Scientist: The target is barstar, the barnase inhibitor, from Curtobacterium.

Target sequence: MPMGREKLKALKVELGGPIESEGEVSLRLDGKRCRTRADFLREIGVALQFPPYYGANWDALEECVHDLTWLPDAHVNLVVENADQLLVSDPERELDIFVDVLRAGTEWQRALTMHLGGNSSGRISTAFAALLEGQCSSWRAE

Starting binder: SRILYEALDLIRNYKDYGLSYEDIRDLVRVAKRSGKFSEAELIEIYLAYRDFRKRYKAEERAAQ

In silico complex, binder last:
């Protein structure tokens, strides 16, 4: 085998090296459009610009939400408006699954800050109470 | 394109090339920032990177 690091170096030189980008990007999710599991999985994929191989299921969400490589090299904020409407059609099971997806041991390739806006019903606060600091953040006031 | 094929080859065959996790992560970031890949080509790279991470995690567990 040729030396892999030399092949890697040659390709990186040809690609021209990194272009740095800093700042923040805010992407929006409207909880009123996310009342069912199917709608939520579709809408979050649109909001976070998931690639076409995203299959709109919980496993696919776990893989893509921890990746985010395709988003700009800026701090990523997901602003969830009307968060009290998320998954209200089956809130106990599906909302807990979403929290479990965010808590999964899958390594975050990039930090995602999630802001939960809207009138709190306590349901959202309760579900997200166990979410570890540094993986995602809750929006507590708008 | 040749640079796409070379990038995918390094990602997919990282073990044969003796490349680390960090080597592949850096390659994907450089590829994205380079501006030399079409949207469709970047999607192929992102998919290969996802598959790499799955294989790497599985092989880590098998080695324990």
């Amino acid at each position: 085998m040729p030396m892999g690091r030399e092949k890697l170096k040659a390709l990186k030189v040809e690609l021209g090296g990194p272009i740095e980008s800093e700042g923040e990007v805010s992407l929006r999710l409207d909880g009123k459009r996310c009342r069912t599991r199917a709608d939520f999985l579709r809408e979050i994929g649109v909001a976070l610009q998931f690639p076409p191989y995203y299959g709109a299921n919980w496993d696919a969400l776990e893989e893509c939400v921890h990746d985010l490589t395709w988003l700009p090299d800026a701090h990523v904020n997901l602003v969830v408006e009307n968060a009290d409407q998320l998954l209200v059609s089956d809130p106990e099971r599906e909302l807990d699954i979403f929290v479990d997806v965010l808590r999964a041991g899958t390594e975050w390739q990039r930090a995602l800050t999630m802001h939960l806006g809207g009138n709190s019903s306590g349901r959202i606060s309760t579900a997200f109470a166990a979410l570890l600091e540094g993986q995602c953040s809750s929006w507590r006031a708008e | 394109s040749r640079i796409l094929y070379e990038a995918l080859d390094l990602i997919r065959n990282y073990k044969d090339y003796g490349l680390s996790y960090e080597d592949i992560r850096d390659l994907v970031r450089v590829a994205k920032r380079s501006g030399k890949f079409s949207e469709a080509e970047l999607i192929e790279i992102y998919l290969a990177y996802r598959d790499f991470r799955k294989r790497y995690k599985a092989e880590e567990r098998a080695a324990q």

Colleague: All the structures and binding effects here come from computation, and none from measurement.

Scientist: What does I43Y do in the binder's third helix?

Colleague: It gives a large predicted loss. I43 rests against the target's P52 and Y53, while the mutant has no reliable docking arrangement. Tyrosine may be too bulky there.

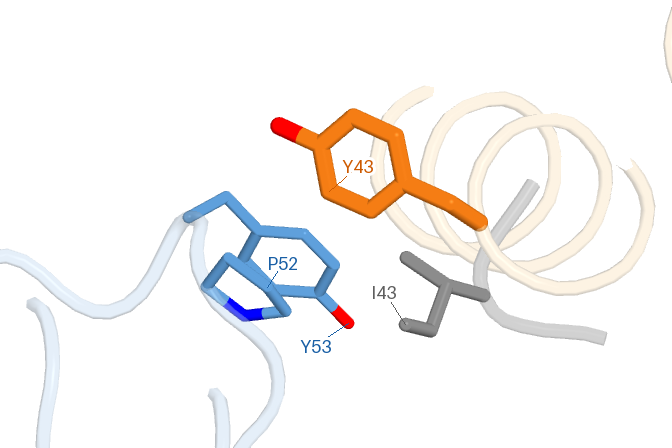
I43Y beside target P52 and Y53, with the old side chain gray, the new one orange and target residues blue. Dashes in these pictures mark polar contacts in a single prediction; the discussion ignores those that don't recur across predictions.

Scientist: And S34L, in the second helix?

Colleague: It is predicted to destabilize the complex severely. The small serine sits against target L15, and with leucine the binding geometry becomes uncertain. Crowding could outweigh the added hydrophobic surface.

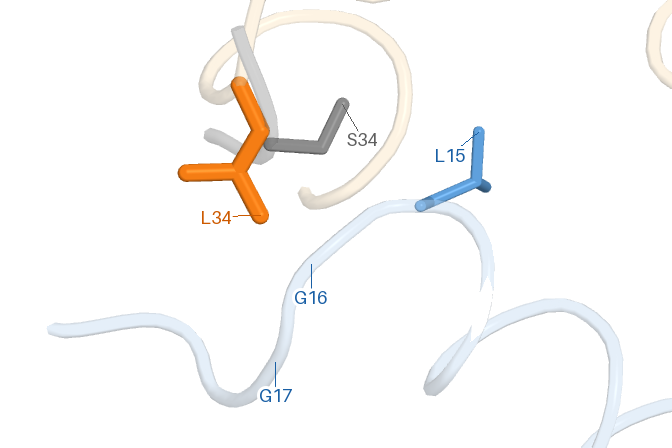
S34L near target L15, G16 and G17.

Scientist: What about D9E+L47A?

Colleague: The predicted loss is large, with no dependable placement. D9, in the first helix, only grazes target K7, while L47, in the third, leans on target Y53. Trimming that leucine is a plausible cause, but the mutations aren't separated.

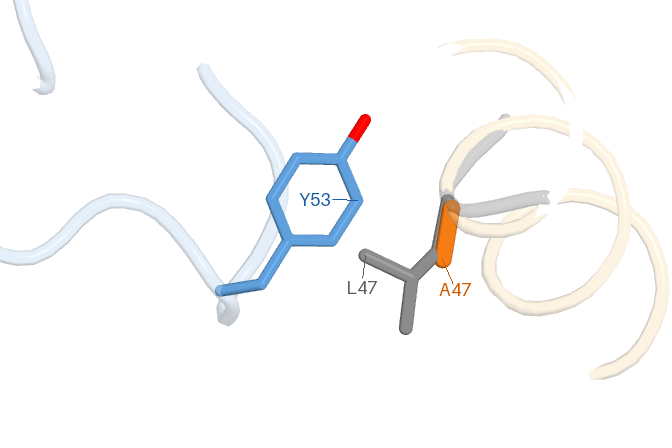
L47A overlaid on the earlier design's pose, beside target Y53.

Scientist: How does R25K+F37N fare?

Colleague: This pair is predicted to destabilize the complex greatly, leaving its arrangement unresolved. R25, in the second helix, just brushes target Q109, and F37, in the following loop, covers target L15. Polar asparagine may cover leucine poorly, though either mutation could matter.

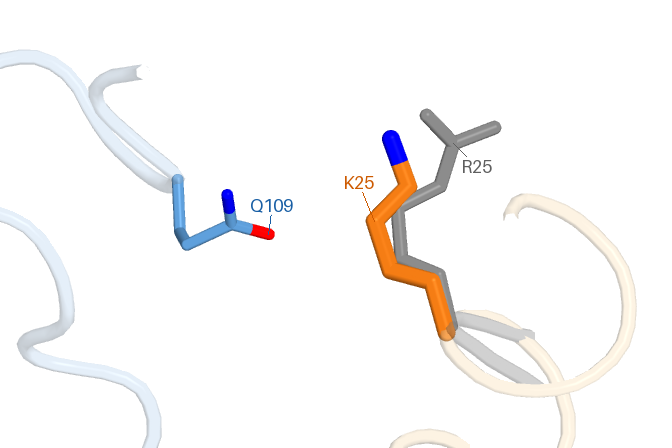
R25K overlaid on the earlier design's pose, near target Q109.

Scientist: Next is Y46K, in the third helix.

Colleague: That brings a large predicted loss. Y46 lies against the target's Y53, T69 and W70, and the mutant finds no convincing fit. A flexible, charged lysine probably cannot replace a broad ring among those aromatics.

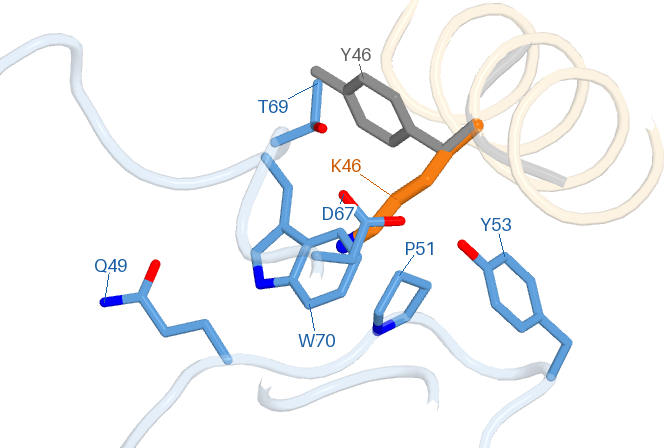
Y46K overlaid on the earlier design's pose, with target Y53, T69, W70 and their neighbors.

Scientist: What happens with D26L, in the second helix?

Colleague: It is predicted to destabilize the complex sharply. D26 has only marginal contact with target K12, yet the mutant cannot be placed with confidence. Losing a negative charge near that lysine may be the reason.

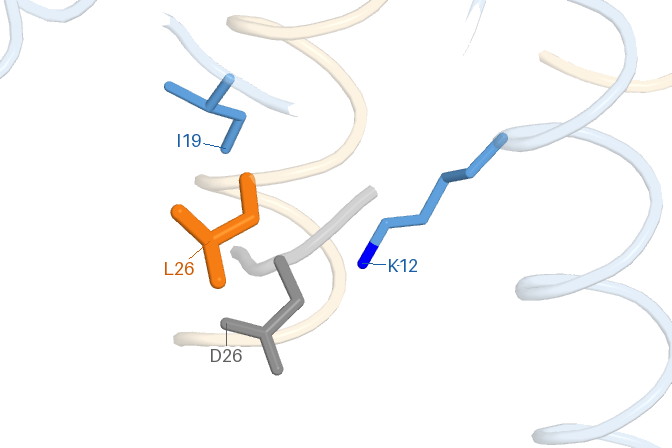
D26L near target K12 and I19.

Scientist: And E6N+A7R, both in the first helix?

Colleague: A large predicted loss follows, without a trustworthy bound structure. E6 rests on target L11, close to the like-charged E14, and A7 skims L11. Any relief of repulsion may be outweighed by lost packing or arginine's bulk.

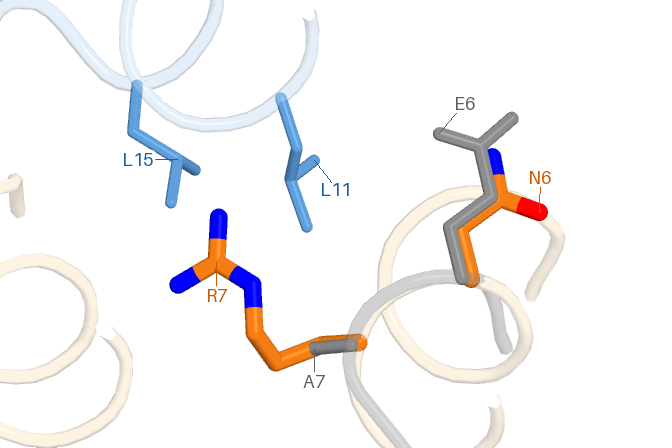
E6N+A7R overlaid on the earlier design's pose, near target L11 and L15.

Scientist: What about L10Y+L27I, in the first and second helices?

Colleague: They give a predicted loss. Position 10 keeps target K7 but trades L8 for L11, while position 27 stays on L8. Binder I3 shifts from target L11 to L15, and binder Y21 and K32 lose hydrogen bonds to Q109 and the T69 backbone. The altered shapes seem to disturb the fit, despite a new salt bridge from binder D26 to K12.

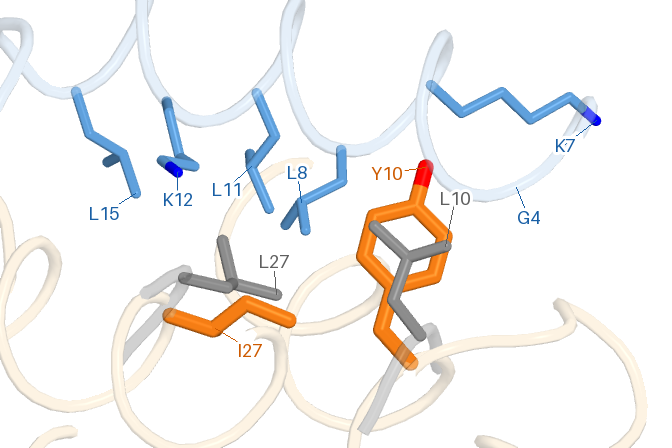
L10Y+L27I with target K7, L8, L11 and their neighbors.

Scientist: How does L47F compare?

Colleague: It is predicted to destabilize the complex. Phenylalanine still meets target Y53, but binder I43 and Y46 lose that contact, and Y46 also leaves target T69. The larger ring may displace its neighbors.

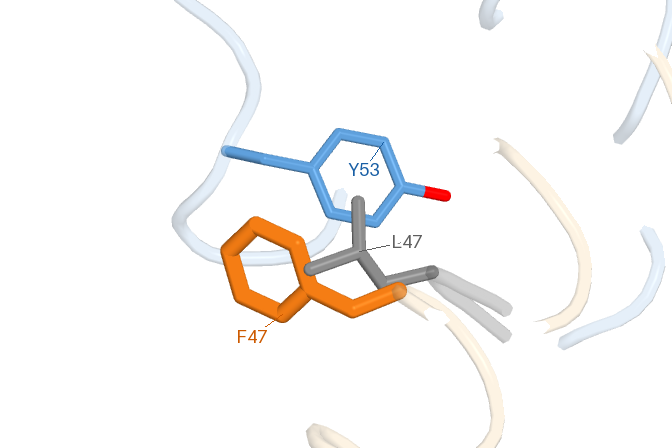
L47F beside target Y53.

Scientist: And Y49H, in the third helix?

Colleague: This is a predicted gain, and it replaces the starting design as the current lead. Tyrosine contacts and hydrogen-bonds to target Q109, whereas histidine bonds to target D67. The compact ring may suit that acidic partner. Binder K32 also moves away from the like-charged target R110, though it gives up its bond to the T69 backbone and its salt bridge with D73.

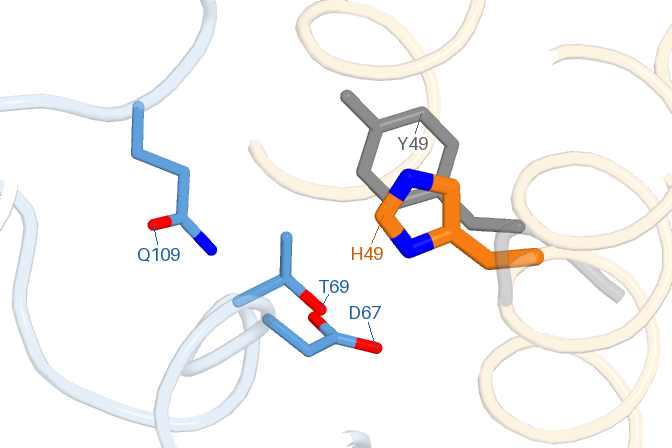
Y49H with target D67, T69 and Q109.

Scientist: What does I3K+Y21L do to the current lead?

Colleague: It is predicted to destabilize the complex heavily, and no clear binding mode remains. I3, in the first helix, sits on target L11, while Y21, in the second, now lacks a consistent partner. Putting charge against leucine may be costly, but this pair cannot establish that.

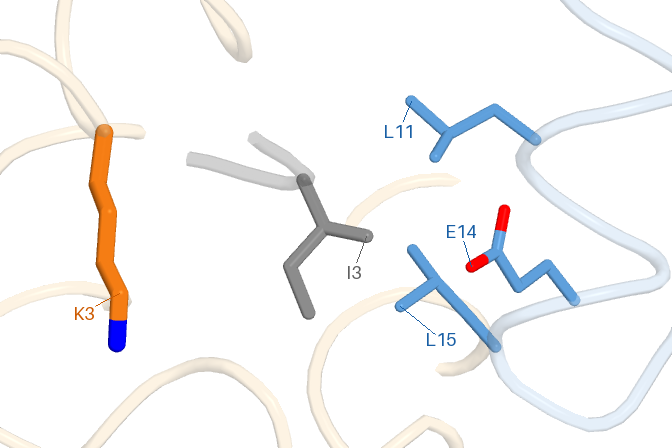
I3K overlaid on the earlier design's pose, near target L11, E14 and L15.

Scientist: And Y21D+L27M?

Colleague: The predicted loss is large, and the mutant's placement is uncertain. L27 nestles against target L8, where flexible methionine may fit less snugly. Both mutants that replace Y21 fare badly, so it could matter in ways the contacts don't show.

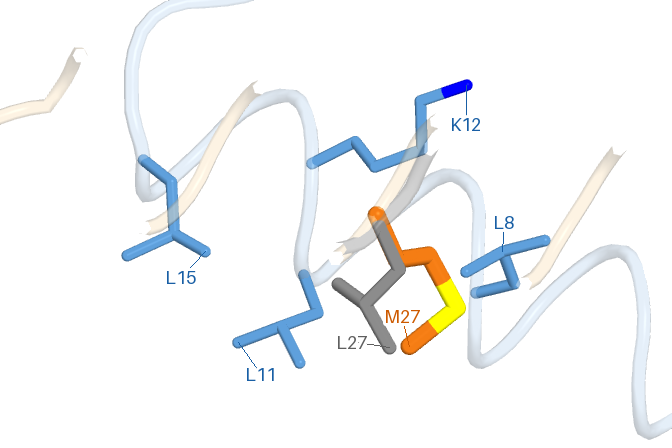
L27M overlaid on the earlier design's pose, near target L8, L11, K12 and L15.

Scientist: What about I43N?

Colleague: Predicted binding is essentially unchanged, so the current lead stays. Asparagine keeps isoleucine's contact with target P52. Binder R50 picks up target Y53 as Y46 loses it, and binder R33 gains a bond to the target's P18 backbone. Taken with I43Y, this suggests that size matters more than hydrophobicity here.

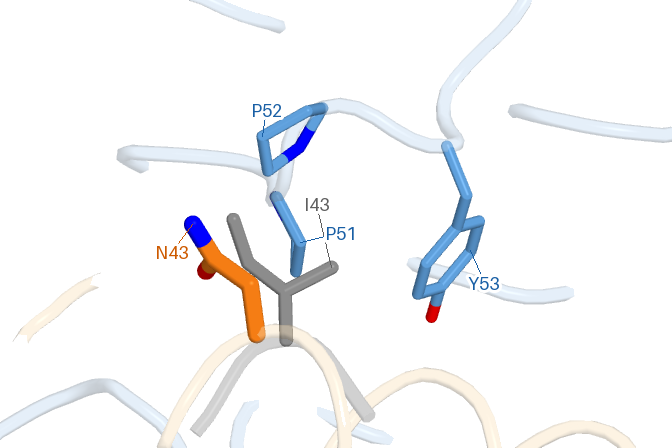
I43N beside target P51, P52 and Y53.

Scientist: How about D26E+R29K, both in the second helix?

Colleague: The pair is predicted to stabilize the complex and becomes the current lead, retaining Y49H. By now D26 forms a salt bridge with target K12; glutamate keeps it and adds a hydrogen bond to the target's I19 backbone. K29 preserves arginine's salt bridge with target D73 and adds packing against I19, T69 and D73. Binder R33 also bonds to the P18 backbone. Glutamate's reach and lysine's slimmer tip may both help, but neither is tested alone.

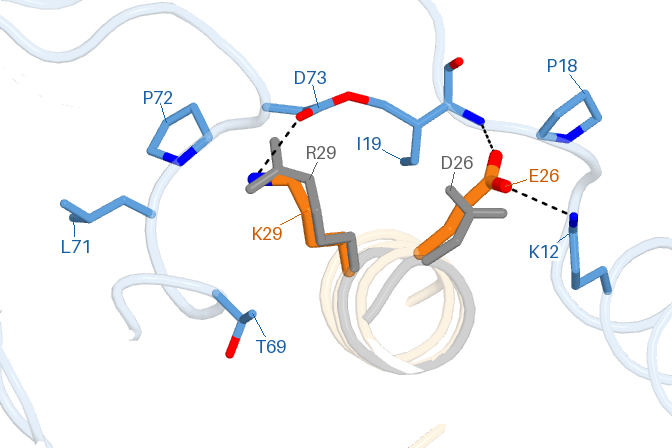
D26E+R29K with target K12, I19, T69, D73 and their neighbors.

Scientist: What comes of R25Y+L47T?

Colleague: There is a predicted loss. Like R25 in the current lead, tyrosine bonds to the target's D67 backbone and touches T69, and it adds W108. Threonine stays on target Y53, joined by binder R50. The contacts don't explain the decline, though threonine offers less nonpolar surface than leucine.

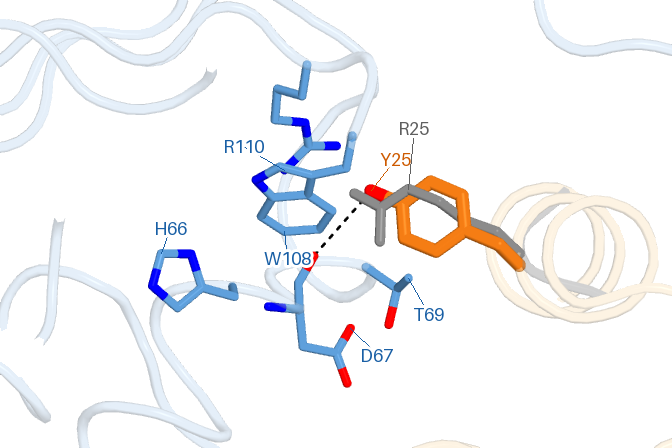
R25Y near target D67, T69 and W108.

Scientist: And R33K+F37K?

Colleague: They are predicted to destabilize the complex strongly, with no credible docked structure. R33, in the second helix, hydrogen-bonds to the target backbone at G16, G17 and P18 and lies against I19. Lysine probably cannot reproduce that spread of bonds, and at position 37 it replaces the ring on target L15 with a charged chain. Either could be responsible.

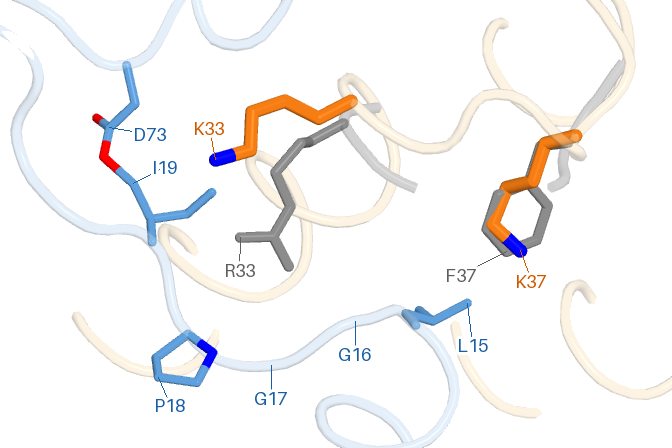
R33K+F37K overlaid on the earlier design's pose, near target L15, G16, G17, P18 and I19.

Scientist: Which design comes out best overall?

Colleague: The one carrying D26E+R29K+Y49H, with a large predicted gain over the start and a confidently modelled interface.

Final binder: SRILYEALDLIRNYKDYGLSYEDIRELVKVAKRSGKFSEAELIEIYLAHRDFRKRYKAEERAAQ

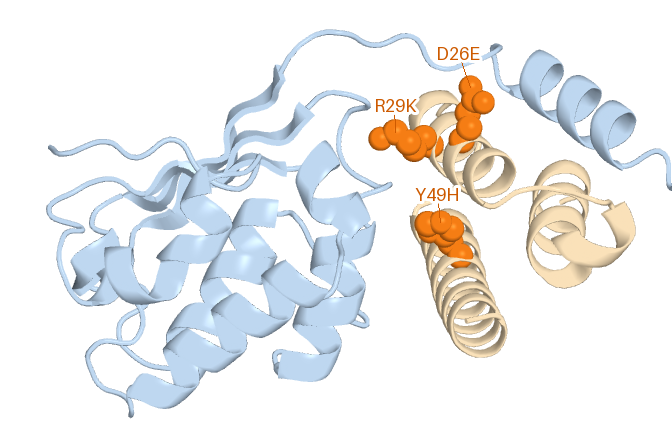
The final complex, with the target pale blue, the binder pale orange and side chains that differ from the start as orange spheres.

Scientist: So what does this target want from a binder?

Colleague: The predictions favor nonpolar cover for the target's L8, L11 and L15, supplied by binder I3, L10, L19, L27, V30 and F37. Against target Y53 and W70, they favor an aromatic at position 46, with leucine at 47 on Y53.

Among polar contacts, they favor histidine at 49 for target D67 and, as a pair, glutamate at 26 for K12 and lysine at 29 for D73. Binder R33 holds the target's G16 to P18 backbone, while binder R2, D23, K54 and K57 pair with target E14, R5, E63 and E62, respectively.

They disfavor extra bulk at 34, 43 and 47, lysine at 46 and leucine at 26. Polar replacements at 3 and 37 also look risky, though that evidence comes only from double mutants.